Student: A tyrosine sits on a loop beside the helices and strands of this site. It belongs to the target, an archaeal HEPN domain-containing protein: MFKIAMGVSWYVKVVYEWYRECEKKGLSNCDKEAFRKFGYWRHEASHGSCYELWEKADEYFEKVGLDYRYPEYLDVNKFFCWPFKGELDYNEKVCRLLKEALRYAKENINDEFLKLHAKFLIKLIETAEKLKSGIICI

The starting design is this 70-residue minibinder: MSKKSKNEKISAEDLKELLEKLKKGEATKEELERVKNAPNTLDVLEKLFDEGEFTEKDVFKVAKAVYSAQ

Predicted structure:
């Protein structure tokens, strides 16, 4: 059976690593325990939803003058899997820029489903900030 | 659907009942439209998640049913 294109997945890296170790031990309910211990740490969205969120986030980046000249530019776009899937190291400024862009998207998208994705991605970034963790984007 | 409730706020209890109906395949078009048109649906969904009443899967199951015009 081939895998259908599933979209984009985000994980708070240190929680993902904890989760992997939990499952290696054969424990049940590792996902539920990860949420209980660490908070909101994984999120999924379709490629289309991610692209629409990125378009609005990019409007925000343009408004604040963030472009290819700045080191944060690669990381904020990598969060939306642009140009390719990747991993972000923890960076306080990148997290702030991403949350600002997602708030902008939430306020400026006319699609309630996309607003909800933005809200929950902000929660994920807040978990990463609390844990001073990178984010895996695949 | 009753027109008296267009844009009327909904309660957390309304969304809990809707989730249970969605799990059973019993949600009506009128209920979905009322929730879609309510001004506070996203706020209540987030509240239910923050309080532990809804999982993330519950939140997006409701949101997909209510808002999806994919």
């Amino acid at each position: 059976m081939f895998k259908i294109a599933m979209g984009v997945s985000w994980y708070v890296k240190v929680v993902y690593e904890w989760y992997r170790e939990c499952e290696k031990k054969g424990l049940s309910n590792c996902d539920k325990e990860a949420f209980r211990k660490f908070g909101y740490w994984r999120h999924e969205a379709s490629h289309g939803s991610c692209y629409e969120l990125w378009e609005k986030a990019d409007e925000y980046f343009e408004k604040v003058g963030l472009d290819y000249r700045y080191p944060e530019y690669l990381d904020v776009n990598k969060f939306f899997c642009w140009p390719f899937k990747g991993e972000l190291d923890y960076n306080e400024k990148v997290c702030r820029l991403l949350k600002e862009a997602l708030r902008y998207a939430k306020e400026n998208i006319n699609d309630e489903f996309l607003k909800l994705h933005a809200k929950f991605l902000i929660k994920l970034i807040e978990t990463a900030e609390k844990l001073k963790s990178g984010i895996i984007c695949i | 659907m009753s027109k008296k409730s267009k844009n009327e706020k909904i309660s957390a209890e309304d969304l809990k009942e809707l989730l249970e109906k969605l799990k059973k395949g019993e949600a009506t078009k009128e209920e979905l439209e009322r929730v879609k048109n309510a001004p506070n649906t996203l706020d209540v969904l987030e509240k239910l998640f923050d309080e532990g009443e809804f999982t993330e899967k519950d939140v997006f199951k409701v949101a997909k049913a209510v808002y999806s015009a994919q």

How do they meet?

Tutor: All structures and outcomes here are computed, not measured. That tyrosine, Y40, borders a hydrophobic patch of F113, L116 and F120, which the binder's fourth helix covers. Acidic residues on its third helix face the target's K119 and K123.

Student: How does E33->L/E56->D/S68->T affect the favourability of binding?

Tutor: It is predicted to go up, making this the working design. Binder E56 lay against target Y40; the shorter D56 meets F35 and forms a salt bridge with R42. T68 gains contact with target F113, while position 33 stays off the interface. Either new contact could contribute.

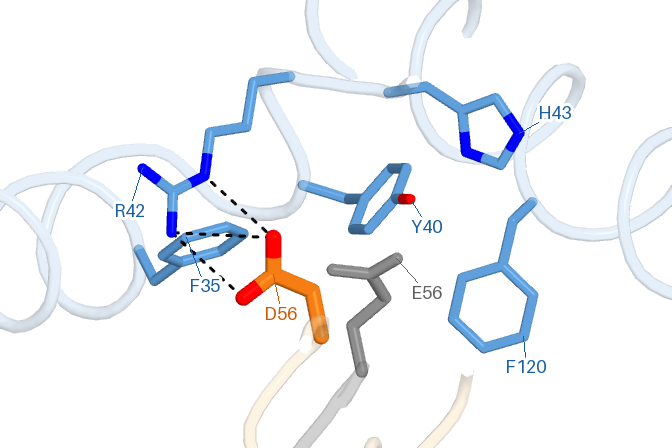
E56->D near target F35, Y40 and R42, with old side chains gray, new ones orange and target residues blue. Only one of the repeated predictions is pictured each time, with dashes for its possible hydrogen bonds; a bond that most other predictions lack is treated as absent in the text.

Student: Suppose D43->T/L45->Y/E46->F were introduced. What would happen?

Tutor: Binding would probably weaken sharply, with no reliable placement on the target. Binder D43 and L45 only graze it, but E46 pairs with target K119 and K123. Phenylalanine cannot balance those charges, a plausible cost.

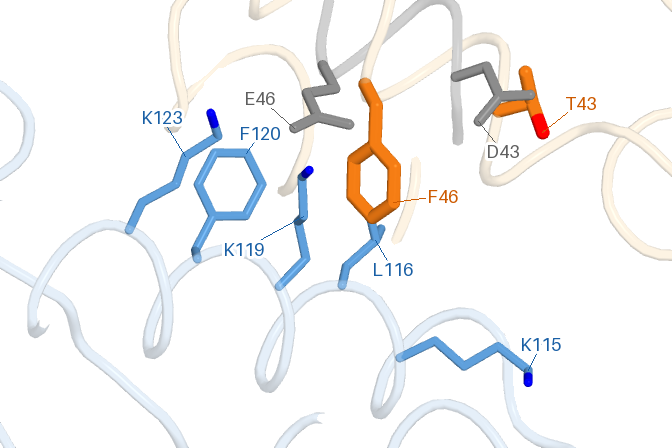
E46->F and D43->T near target K119 and K123.

Student: What does F49->W/V59->A/F60->Y do to recognition?

Tutor: Predicted recognition suffers badly, and the binder's position becomes uncertain. All three original residues touch target F120, with F49 also reaching Y40 and F60 reaching F113 and L116. Enlarging both rings while trimming the valine may spoil that fit.

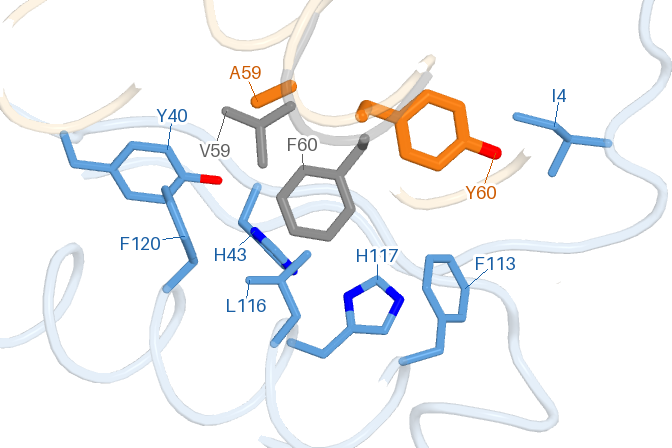
F60->Y and V59->A, overlaid on the earlier pose, near target F113, L116 and F120.

Student: How is binding affected by E46->K/D56->A?

Tutor: It falls steeply in the prediction, leaving no dependable pose. Lysine would put positive charge beside target K119 and K123, and alanine cannot pair with target R42. Both could hurt.

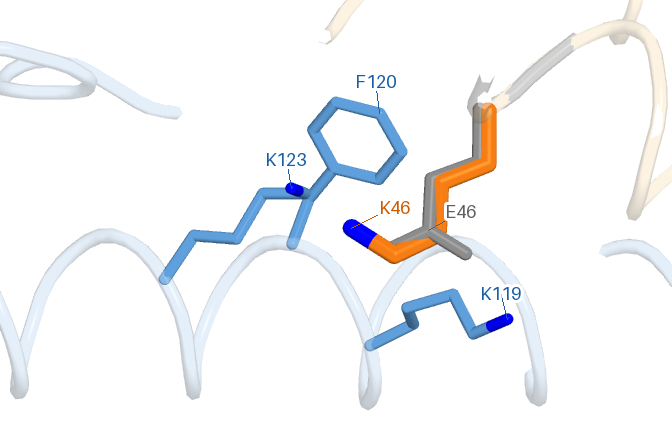
E46->K, overlaid on the earlier pose, near target K119 and K123.

Student: Suppose the binder carried D43->E/F60->I/K61->G?

Tutor: It would probably bind far more weakly; the model cannot settle on an arrangement. Binder D43 contributes little contact and K61 nothing steady, but F60 lies among target H43, F113, L116, H117 and F120. Isoleucine may fill that space poorly, and glycine may loosen the helix.

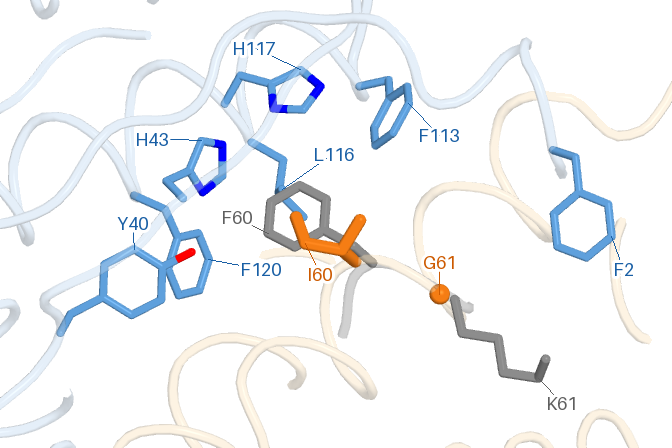
F60->I and K61->G, with target H43, F113 and F120.

Student: Can you help me understand the effect of F49->M/D56->S/F60->R?

Tutor: Modelled recognition is much poorer, with no trustworthy pose. The binder gives up both rings that touch target F120, along with its salt bridge to R42. Burying arginine in that hydrophobic patch is probably costly too.

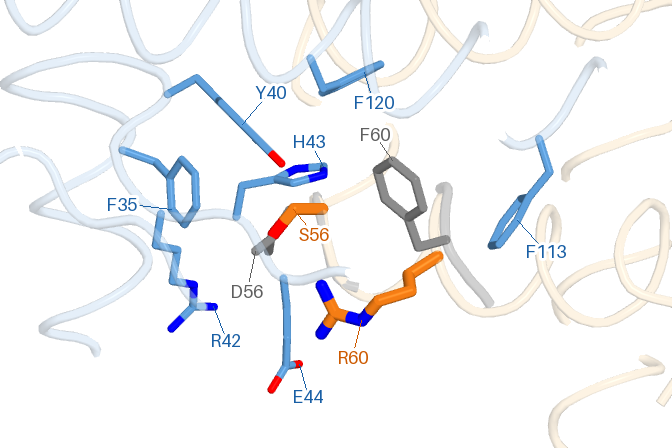
F60->R and D56->S, overlaid on the earlier pose, near target Y40, R42 and F113.

Student: How does binding respond to A38->S/L42->S/D56->K/F60->M?

Tutor: Predicted binding drops heavily, and placement is unclear. Binder A38 is off the interface, while L42 rests on target E112, K115 and L116. The variant also removes the F60 ring and puts lysine near target R42, so no single substitution can be blamed.

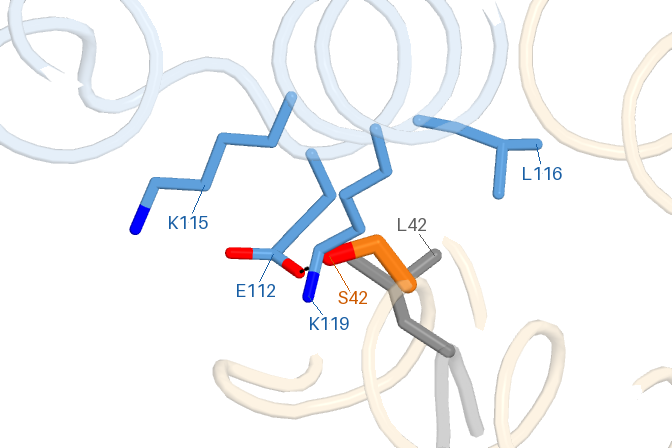
L42->S near target E112, K115, L116 and K119.

Student: What would happen with D43->G/F49->L/D56->R/A63->S?

Tutor: Binding would likely be far weaker, without a convincing pose. Leucine may not span target F35, Y40, F120 and K123 as F49 does. Arginine could repel target R42, and serine puts a polar group where A63 meets target F113.

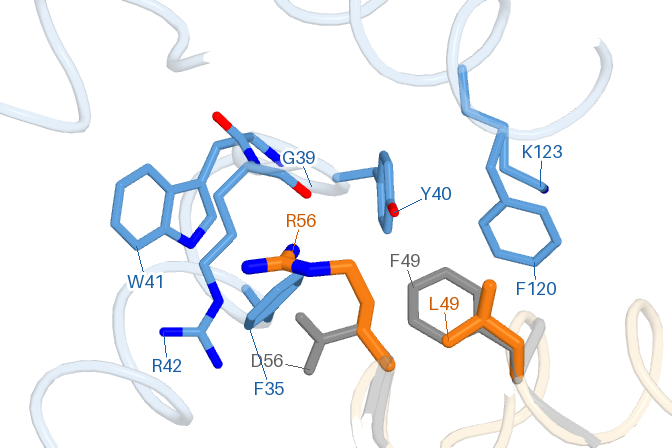
D56->R and F49->L, overlaid on the earlier pose, near target Y40, R42 and F120.

Student: How well does V35->T/D56->E/T68->S recognise the target?

Tutor: Much less well, the prediction says, with no secure pose. Binder V35 has no steady target contact. The other substitutions restore starting residues: glutamate keeps the charge at 56 but lengthens the side chain, and serine lacks a methyl that may help T68 meet target F113.

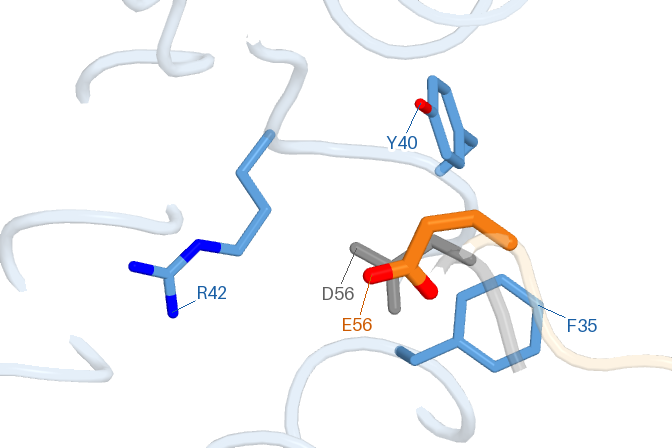
D56->E near target F35, Y40 and R42.

Student: And how does E53->I/D56->E/T68->S affect binding?

Tutor: It is expected to go down, and the pose is again uncertain. Binder E53 lies off the interface. The same reversions recur, suggesting that D56, T68 or both matter, though the contacts don't explain why this loss is smaller.

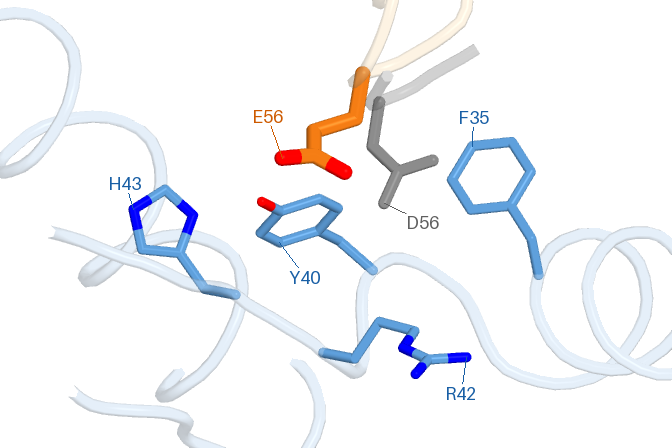
D56->E with target F35, Y40, R42 and H43.

Student: Suppose we introduce L42->A/F49->H?

Tutor: Binding would probably weaken greatly, with no clear placement. Alanine shortens the side chain facing target E112, K115 and L116. Histidine keeps a ring at 49, but a smaller, more polar one that may suit target F35 and F120 poorly.

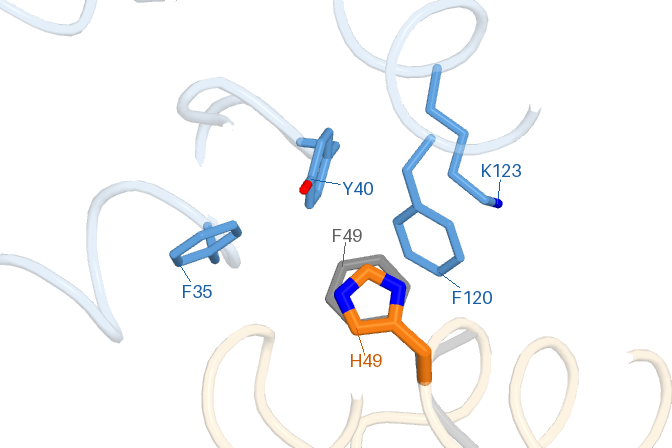
F49->H, overlaid on the earlier pose, near target F35, Y40 and F120.

Student: What is the effect of L42->M/K64->T on recognition?

Tutor: It suffers severely in the model, which finds no reliable pose. Methionine keeps position 42 hydrophobic but changes its shape beside target E112. Binder K64 leans on target F113, presumably through its long carbon chain, which threonine lacks.

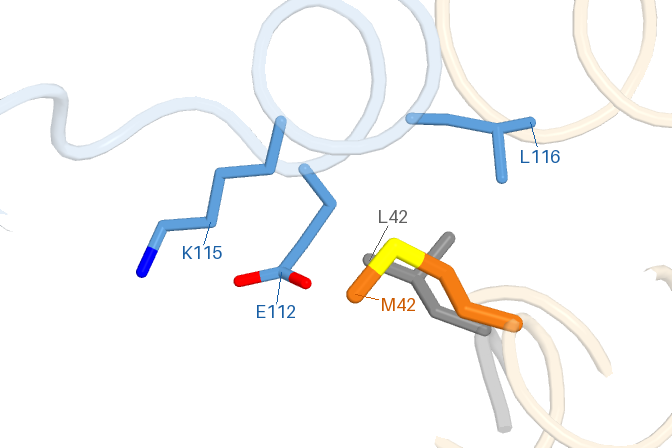
L42->M near target E112, K115 and L116.

Student: How does binding change with L42->G/D43->Q/D56->N/V59->F?

Tutor: Computed binding declines sharply, and the arrangement is unresolved. Glycine strips away the side chain facing target L116, the amides remove negative charge near target K119 and R42, and phenylalanine may crowd target F120 where V59 fitted.

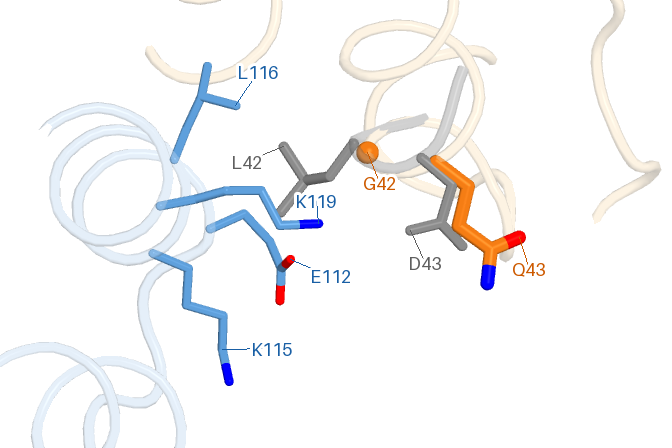
L42->G and D43->Q, overlaid on the earlier pose, near target E112, L116 and K119.

Student: Suppose I10->V/L42->S were introduced?

Tutor: Binding would likely improve greatly, and this becomes the working design. Where L42 simply rested against the target, S42 hydrogen bonds to E112 through both side chain and backbone, while touching L116 and K119. Binder L45 now settles on target L116, and D56 exchanges F35 and R42 for Y40, so that salt bridge appears dispensable.

Position 10 stays off the interface, making serine the likelier cause, though it is not isolated. Its earlier appearance, alongside D56->K/F60->M, may have been undermined by those companions.

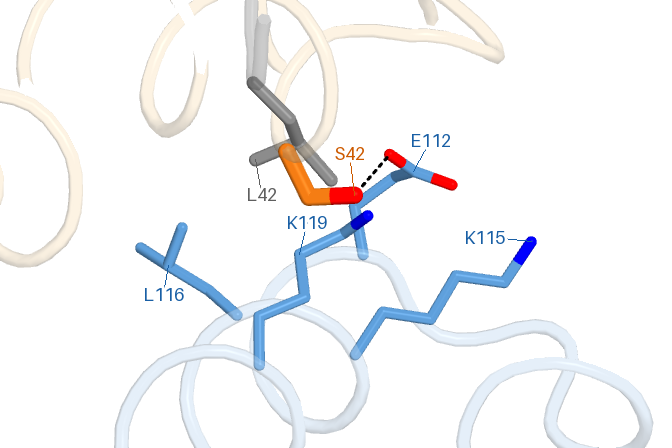
L42->S with target E112, K115, L116 and K119.

Student: What does M1->L/K3->S/N7->G/N37->Q mean for recognition?

Tutor: Predicted recognition improves, so these join the working design. None of these binder positions holds a steady target contact before or after, so the contacts don't explain the gain.

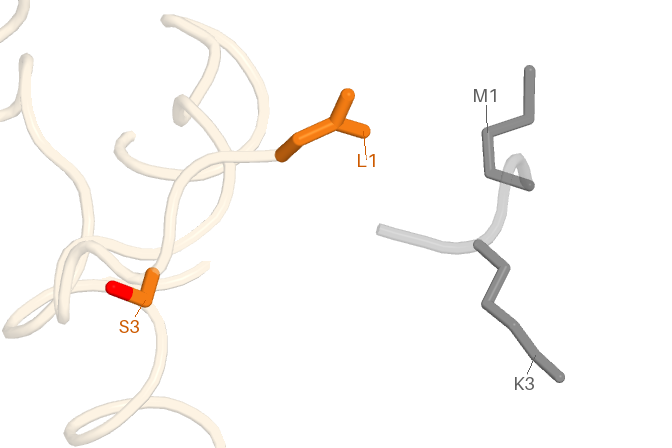
M1->L and K3->S, with the old binder overlaid on the new pose and no target residue close enough to draw.

Student: How is binding affected by K6->A/D56->Q?

Tutor: It is predicted to fall a long way. Binder position 6 remains off the interface. Q56 keeps aspartate's contact with target Y40 and adds hydrogen bonds to it and to the backbone of target R42. Added bonds evidently guarantee nothing; the lost charge or extra length may matter, but K6->A cannot be excluded.

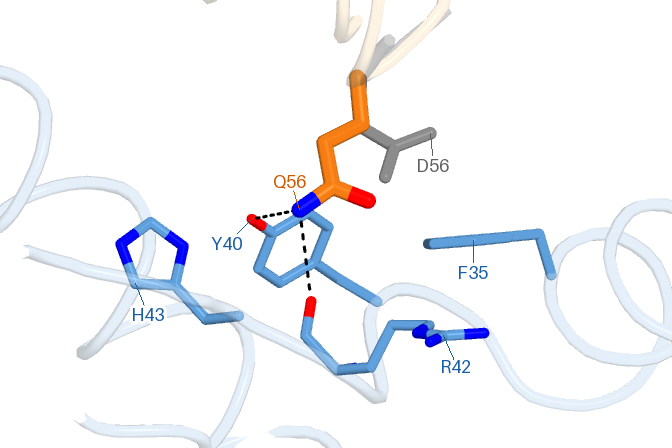
D56->Q near target F35, Y40, R42 and H43.

Student: Which design comes out best?

Tutor: The one carrying M1->L/K3->S/N7->G/I10->V/E33->L/N37->Q/L42->S/E56->D/S68->T. It has a confidently modelled interface and far better predicted binding than the start: LSSKSKGEKVSAEDLKELLEKLKKGEATKEELLRVKQAPNTSDVLEKLFDEGEFTDKDVFKVAKAVYTAQ

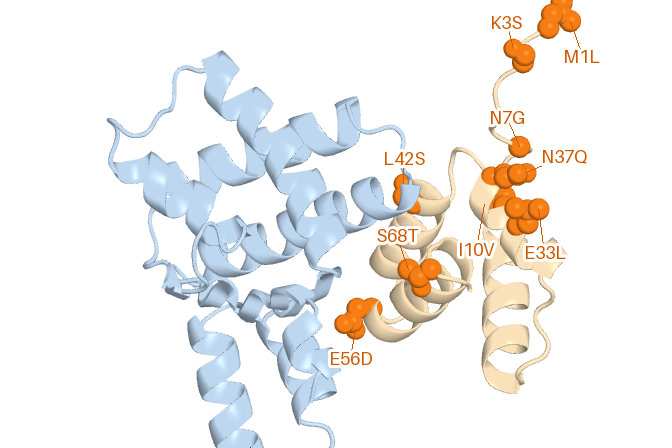
The final complex, with the target pale blue, the binder pale orange and side chains differing from the start as orange spheres.

Student: So what does this target want?

Tutor: The predictions favor a hydrophobic centre with polar edges. Binder F49 and F60 flank target F120, with F49 reaching Y40 and F60 reaching H43, F113 and L116. Binder L45 and V59 cover L116, while A63, Y67 and T68 meet F113.

At the edges, they favor acidic binder residues at 43, 46 and 50 facing target K119 and K123, a small hydrogen-bonding serine at 42 beside target E112, and a short aspartate at 56 against target Y40.

They argue against replacing either phenylalanine, resizing V59, removing the acid at 46, or exchanging D56, even for glutamate. Because the substitutions came in groups, each individual preference remains an inference.